The target is a beta/gamma crystallin 'Greek key' domain-containing protein from Physalacriaceae: MYFSTKSVAAFILSTLAFAYAAPAGVYFCVDPSFQGSCAYVTAEAGTCISFAAGDSWNKAISSILPDVSTVCTFYSAVNCTGTTFQVTKEYATLVGTGFNEQASSFACS

The starting binder is an antibody Fv: VH: EVQLQQSGPELVKPGASVKISCKTSGYDFTGYAIYWVKQSLGKSLEWIGGNYPEIGRTTYKQFFKGKATLTVDKSSSTAYMELRSLTSEDSAVYYCAREYDDDTVYFAFWGQGTSVTVSS VL: DIVMTQSQKFMSTSVGDRVSVTCKSSQNVGNYLAWYQQKPGQSPKALIYSASNRASGVPDHFTGSGSGTDFTLTISNVQSADLAEYFCQQMYRNLLTFGGGTKLEIK

The two are predicted to dock like this:
Amino acid sequence: MYFSTKSVAAFILSTLAFAYAAPAGVYFCVDPSFQGSCAYVTAEAGTCISFAAGDSWNKAISSILPDVSTVCTFYSAVNCTGTTFQVTKEYATLVGTGFNEQASSFACS
Amino acid sequence: EVQLQQSGPELVKPGASVKISCKTSGYDFTGYAIYWVKQSLGKSLEWIGGNYPEIGRTTYKQFFKGKATLTVDKSSSTAYMELRSLTSEDSAVYYCAREYDDDTVYFAFWGQGTSVTVSS
Amino acid sequence: DIVMTQSQKFMSTSVGDRVSVTCKSSQNVGNYLAWYQQKPGQSPKALIYSASNRASGVPDHFTGSGSGTDFTLTISNVQSADLAEYFCQQMYRNLLTFGGGTKLEIK
């Protein structure tokens, strides 16, 4: 599995890449200013997380904080479809974005 | 300097439509929401809806769905509101306003208003 | 919908007085509240944002206070130029509702 110095560096880079293929995480809440019910979700980068129509999180998110260096795209329909809103920073409120309480799915990277 | 310049006064008959323009300047049009507000004589301000050009979305207060249509023309940095099937209840001054930014939403910049009078 | 109530429709005062315009929300809106001034024949102008911060160029005799459901705009040392209608507005939830307004008359 681990080999010569160059293979170890490449394997270490591969191992470091696997070890540093960090999950993409995002924190979000039902109310502005990170109030109300909140959740923190991690998944492999690119994984689509959907809220079903009966899920209390569906079309309920009002504040979002992605992990440092993480970009999350939020979608107006399930399965990462519909209108999109890209989140690259903290949003203590989504009201000014046009995406307040509109998300049914998201994916981070 | 941020400016919102609205189209001039409208005197129209019942049943007609009117399209109000809100031409913006002094900033990147797509980066900010534009809101629309109705003010009938002697009454409060009433939020109609918003254009969100960056993401291509439009929002409406439920009462105004079917009455108002909000559109944008990015190439001219202009927002529009069309009011259809006008009645005397639609007589008002209509304003466009820009948010301060997407974090601080208050209506920081206002157009001069467009008077719409529906004569019976 | 969040209902914003300004129970005082009209207020009369004199130059130099201190007046308080009140606004109550039907729900907790945190500090997501703005105040606007509308002088006769003019567009509204932002005075206060985030419940207590003065907008650019607003004189310091306008002070916003409160949080949650009860908010106050205080006008100290009232000037004749303060003849206007004052509106609160919430931006906590969609629909961005306004209060009914308070008309301030200067004797």

The site centers on the target's short V95–T97 helix and the following G98–Q102 loop, flanked by V30–S33, T83–F85 and K89–T93. Numbering is sequential along each chain. Binder residues carry VH or VL, and all others are the target's. Every structure and binding outcome here is a computational estimate, and none has been measured. Each trial is compared with the reference, the best design so far, which changes only when a variant outperforms it.

What happens with VH V105N in CDR-H3? It is predicted to weaken binding greatly. The valine packs against V95 and G96, whereas the variant has no reliable pose. A polar amide probably suits this small nonpolar patch poorly.

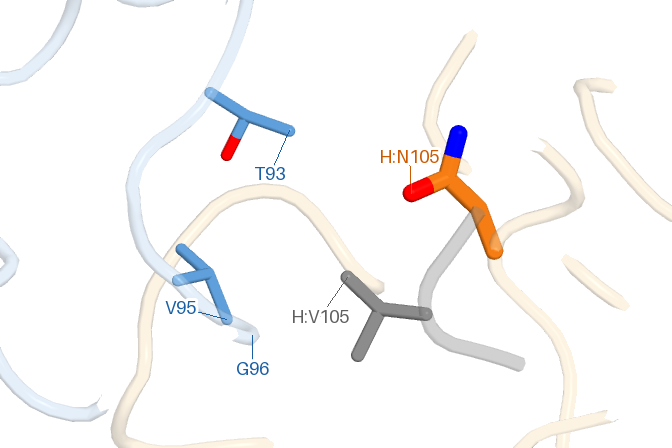
VH V105N is overlaid on the reference pose near T93, V95 and G96, with the old side chain gray, the new one orange and target residues blue. Only one of the repeated predictions is pictured each time, with dashes for its possible hydrogen bonds; the discussion ignores those that don't recur across predictions.

How does VL Y92F + R93L fare in CDR-L3? The pair is predicted to be strongly deleterious. VL Y92 rests on P32, and VL R93 forms salt bridges with D31 and E101. The variant cannot be placed confidently. Since phenylalanine keeps the ring, the lost charge is the likelier cause, though neither substitution is isolated.

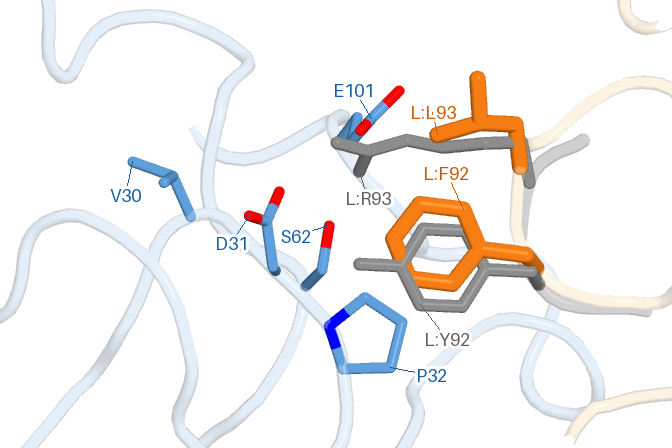
VL Y92F + R93L is overlaid on the reference pose near D31, P32 and E101.

And VH Y52T + VL R93N? This variant underperforms badly in silico, and its pose is uncertain. Threonine is much smaller than the CDR-H2 ring that covers G96, T97 and G98, and asparagine cannot form the arginine's salt bridges. Either loss could be responsible.

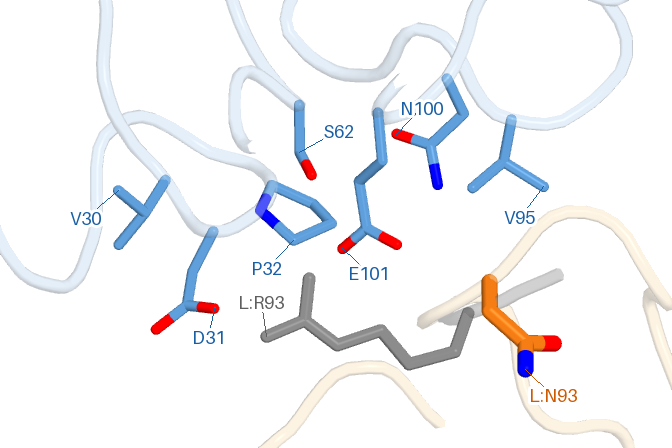
VL R93N is shown near D31, N100 and E101.

What does VL L96I do? It is predicted to be very harmful. The leucine only grazes V95, so target contacts do not explain why no dependable pose emerges. Branching nearer the backbone might disturb CDR-L3.

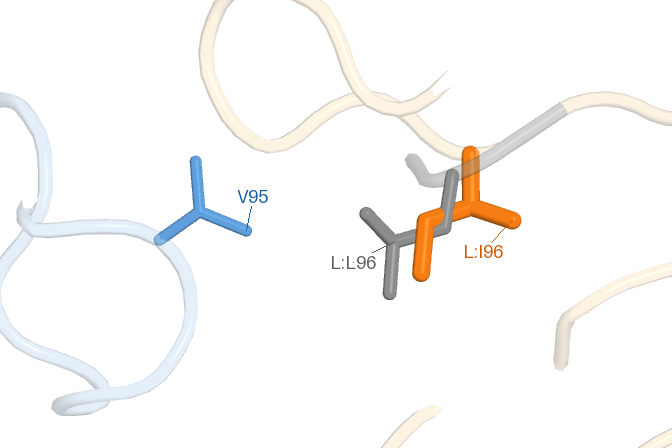
VL L96I is overlaid on the reference pose beside V95.

What follows from VH R57N + E99Q? The pair is predicted to strengthen binding and becomes the reference. In CDR-H2, asparagine keeps the arginine's hydrogen bond to the G98 backbone, but gives up its contacts with T83, F99 and Q102. In CDR-H3, the glutamate scarcely reaches G96, while glutamine hydrogen-bonds to that backbone. An uncharged amide able to donate a hydrogen bond may fit better here, although the credit cannot be divided.

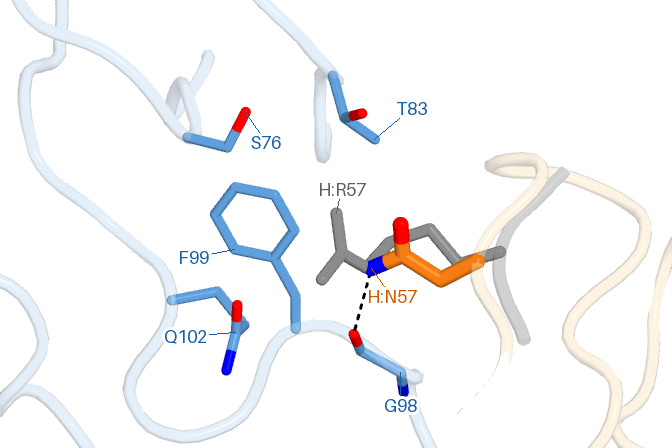
VH R57N is shown with T83, G98, F99 and Q102.

Where does VH N57R + F107M lead? It is predicted to be beneficial, and the new reference carries VH Q99, VH M107 and the original VH R57. Arginine again packs against T83 and Q102, hydrogen-bonding to Q102 as well as the G98 backbone. Neither residue at VH 107 steadily touches the target. The arginine's reach is a plausible explanation, but methionine could contribute indirectly.

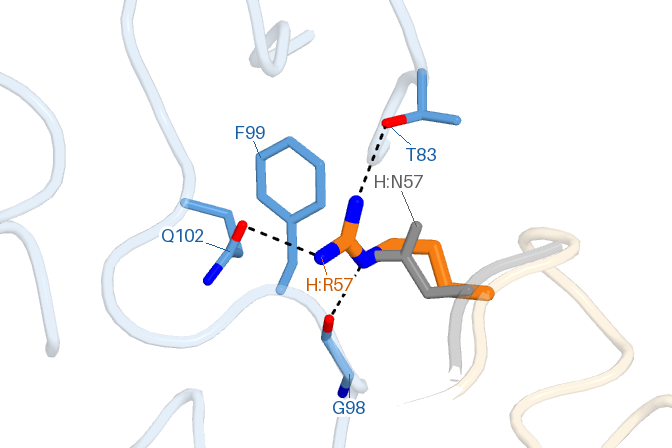
VH N57R is shown with T83, G98 and Q102.

How about VH Y52H + VL R93W? Predicted binding weakens sharply, leaving no trustworthy pose. Histidine offers a smaller, more polar ring to T97 and G98, and tryptophan brings bulk without charge to D31 and E101. Their effects cannot be separated.

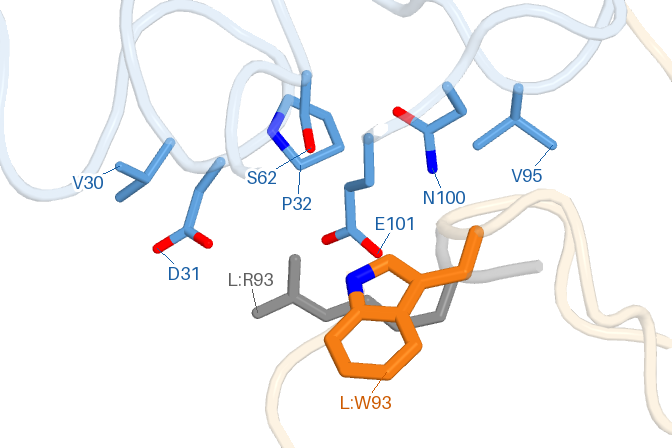
VL R93W is overlaid on the reference pose near D31, P32 and E101.

What comes of VH R57Q + VL L96W? The combination underperforms in silico. Glutamine still touches T83 but loses the hydrogen bonds to G98 and Q102. Tryptophan packs against V95 more fully than leucine, while VH V105 loses its contact with G96. The added packing may not repay these losses.

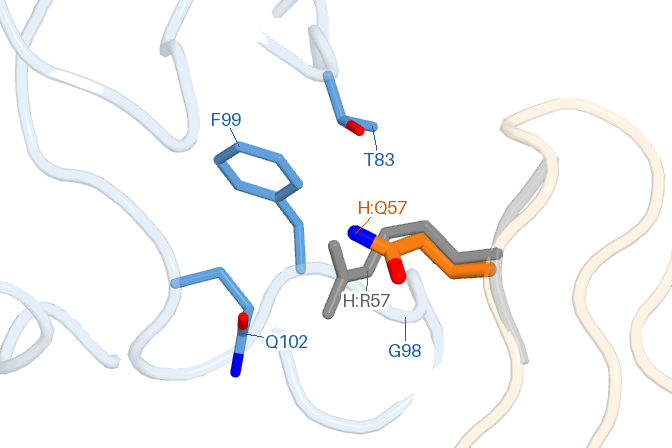
VH R57Q is shown with T83, G98 and Q102.

What about VH Y35A + R57L? These substitutions are predicted to be highly deleterious. Leucine cannot supply the arginine's hydrogen bonds, and alanine removes a CDR-H1 ring that brushes G96 and may support neighboring loops. With no credible pose for the variant, both explanations are tentative.

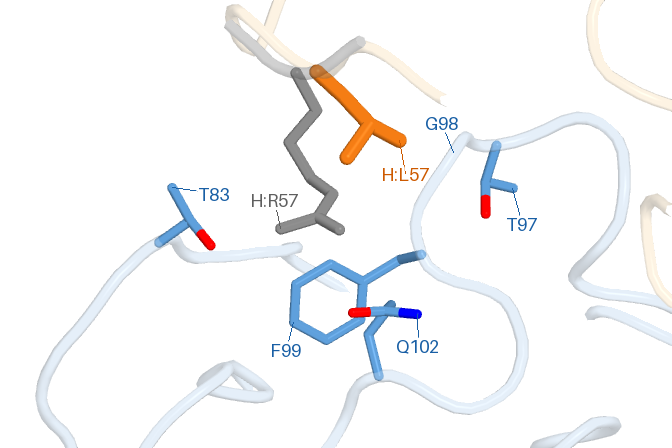
VH R57L is overlaid on the reference pose near T83, G98 and Q102.

How does VH I55Q + VL Y92I compare? It is predicted to weaken binding. In CDR-H2, VH I55 lies against G98 and F99, whereas glutamine contacts F85 and hydrogen-bonds to the T97 backbone. VL I92 still meets P32, as the tyrosine does. The new hydrogen bond may be a poor exchange for nonpolar packing, or P32 may prefer a ring.

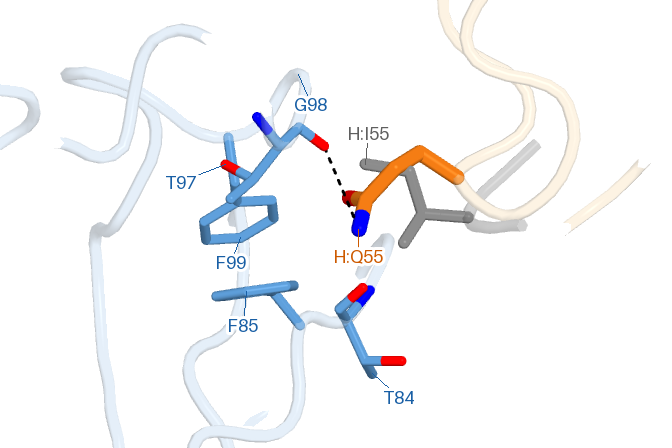
VH I55Q is shown with F85, T97, G98 and F99.

What is the effect of VL Y32F in CDR-L1? It is predicted to be neutral, so the reference keeps its tyrosine. Phenylalanine preserves packing against P32 and T93 while dropping the hydrogen bond to S33. The ring seems to matter more than its hydroxyl.

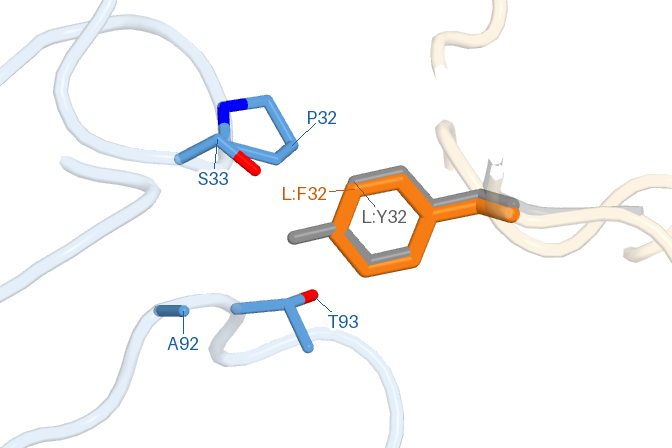
VL Y32F is shown with P32, S33 and T93.

And VH I55V + Q99T? The pair underperforms by a wide margin in silico. Valine only skims the surface around G98, and threonine loses the glutamine's hydrogen bond to G96, with no steady contact in its place. Both side chains may simply be too short.

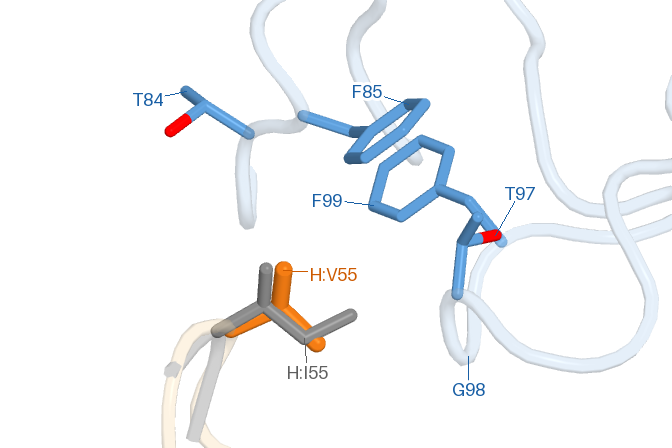
VH I55V is shown with F85, T97, G98 and F99.

What happens with VH R57K + V105G? This is predicted to be harmful. Lysine preserves the hydrogen bonds to G98 and Q102 but not the packing against T83 and Q102, and glycine hardly meets G96. Nearby, VH D103 trades its K89 salt bridge for contacts with Y91 and the G96 backbone. Reduced packing at either substituted position could explain the decline.

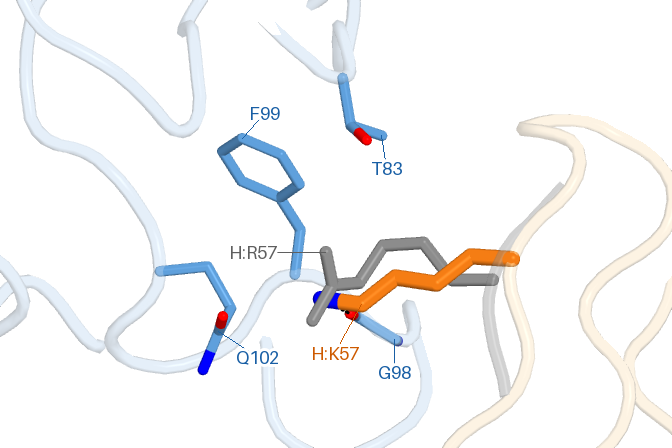
VH R57K is shown with T83, G98 and Q102.

What does VH Y52E do? Binding is predicted to weaken greatly. The tyrosine covers T97 and G98, but glutamate makes no lasting contact, and the antibody adopts a different pose. This suggests that the flat patch needs a broad ring, for which a flexible acid is a poor replacement.

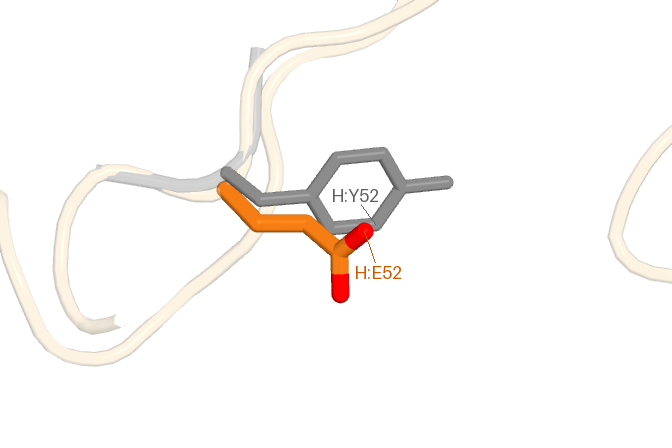
VH Y52E is shown with the old binder overlaid on the new pose, and no target residue close enough to draw.

How does VH D103T fare in CDR-H3? It is predicted to be helpful and is carried into the reference. Aspartate forms a salt bridge with K89, whereas threonine packs against Y91. Neighboring VH D102 also gains contact with Y91 while pairing with K89, and VL Y32 hydrogen-bonds to the A92 backbone. One acid may be enough for K89, leaving this position better used for packing.

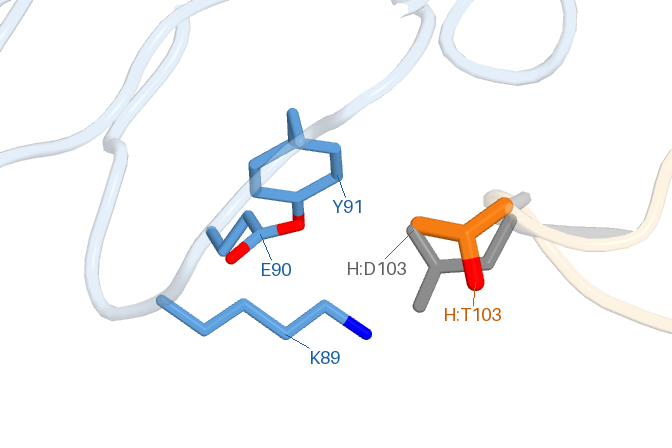
VH D103T is shown with K89, E90 and Y91.

What follows from VH I55F + VL Y32H? The pair is predicted to be strongly deleterious. Phenylalanine packs against F85 instead of G98 and F99, and nearby VH R57 lets go of Q102. Histidine keeps P32 and S33 but loses T93 and the A92 backbone. Crowding in CDR-H2 or the smaller CDR-L1 ring could be at fault.

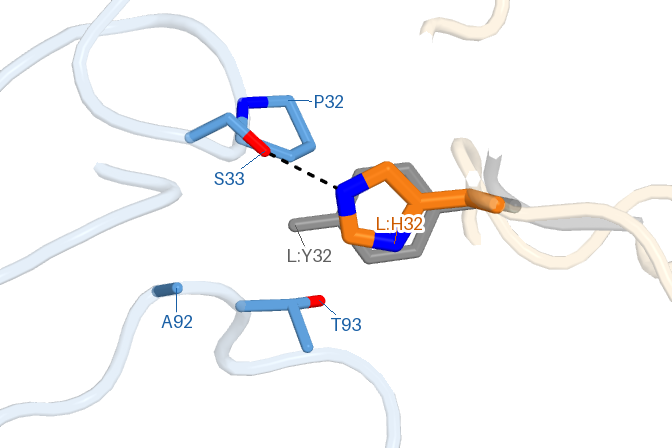
VL Y32H is shown with P32, S33, A92 and T93.

What about VH V105G alone? It underperforms in silico. Glycine loses the valine's packing against G96, and a new hydrogen bond from VL N94 to the N100 backbone apparently does not compensate. This substitution could therefore account for the earlier decline alongside VH R57K. As with asparagine, the result suggests that a small nonpolar side chain belongs here.

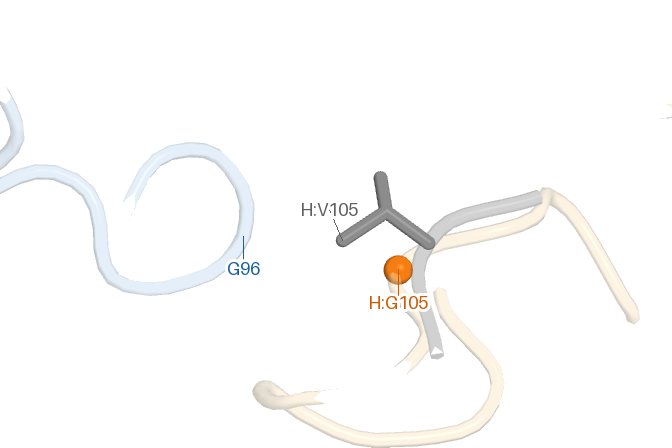
VH V105G is shown beside G96.

The best design overall carries VH E99Q + D103T + F107M. It far outperforms the start in silico and has a confidently modelled interface: VH: EVQLQQSGPELVKPGASVKISCKTSGYDFTGYAIYWVKQSLGKSLEWIGGNYPEIGRTTYKQFFKGKATLTVDKSSSTAYMELRSLTSEDSAVYYCARQYDDTTVYMAFWGQGTSVTVSS VL: DIVMTQSQKFMSTSVGDRVSVTCKSSQNVGNYLAWYQQKPGQSPKALIYSASNRASGVPDHFTGSGSGTDFTLTISNVQSADLAEYFCQQMYRNLLTFGGGTKLEIK

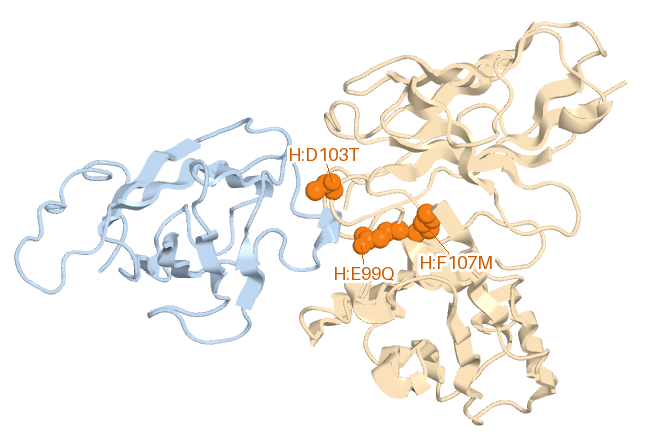
The final complex shows the target in pale blue, the binder in pale orange and the side chains that differ from the start as orange spheres.

For this target, the predictions favor close coverage of G96–F99, with a tyrosine ring at VH 52, isoleucine at VH 55 and valine at VH 105. They also favor side chains that reach the exposed backbone: glutamine at VH 99 for G96, and arginine at VH 57 for G98 and the nearby Q102. At the edges, the preferred design places an acid at VH 102 against K89, threonine at VH 103 against Y91, and arginine at VL 93 against D31. Rings at VL 32 and VL 92 meet P32, with tyrosine or phenylalanine serving at VL 32, while VL N94 hydrogen-bonds to N100.

The predictions argue against an acid at VH 52, asparagine or glycine at VH 105, and isoleucine at VL 96. Replacing VL R93 or VH I55, or shortening VH Q99, also looks unfavorable, though that evidence comes only from paired substitutions.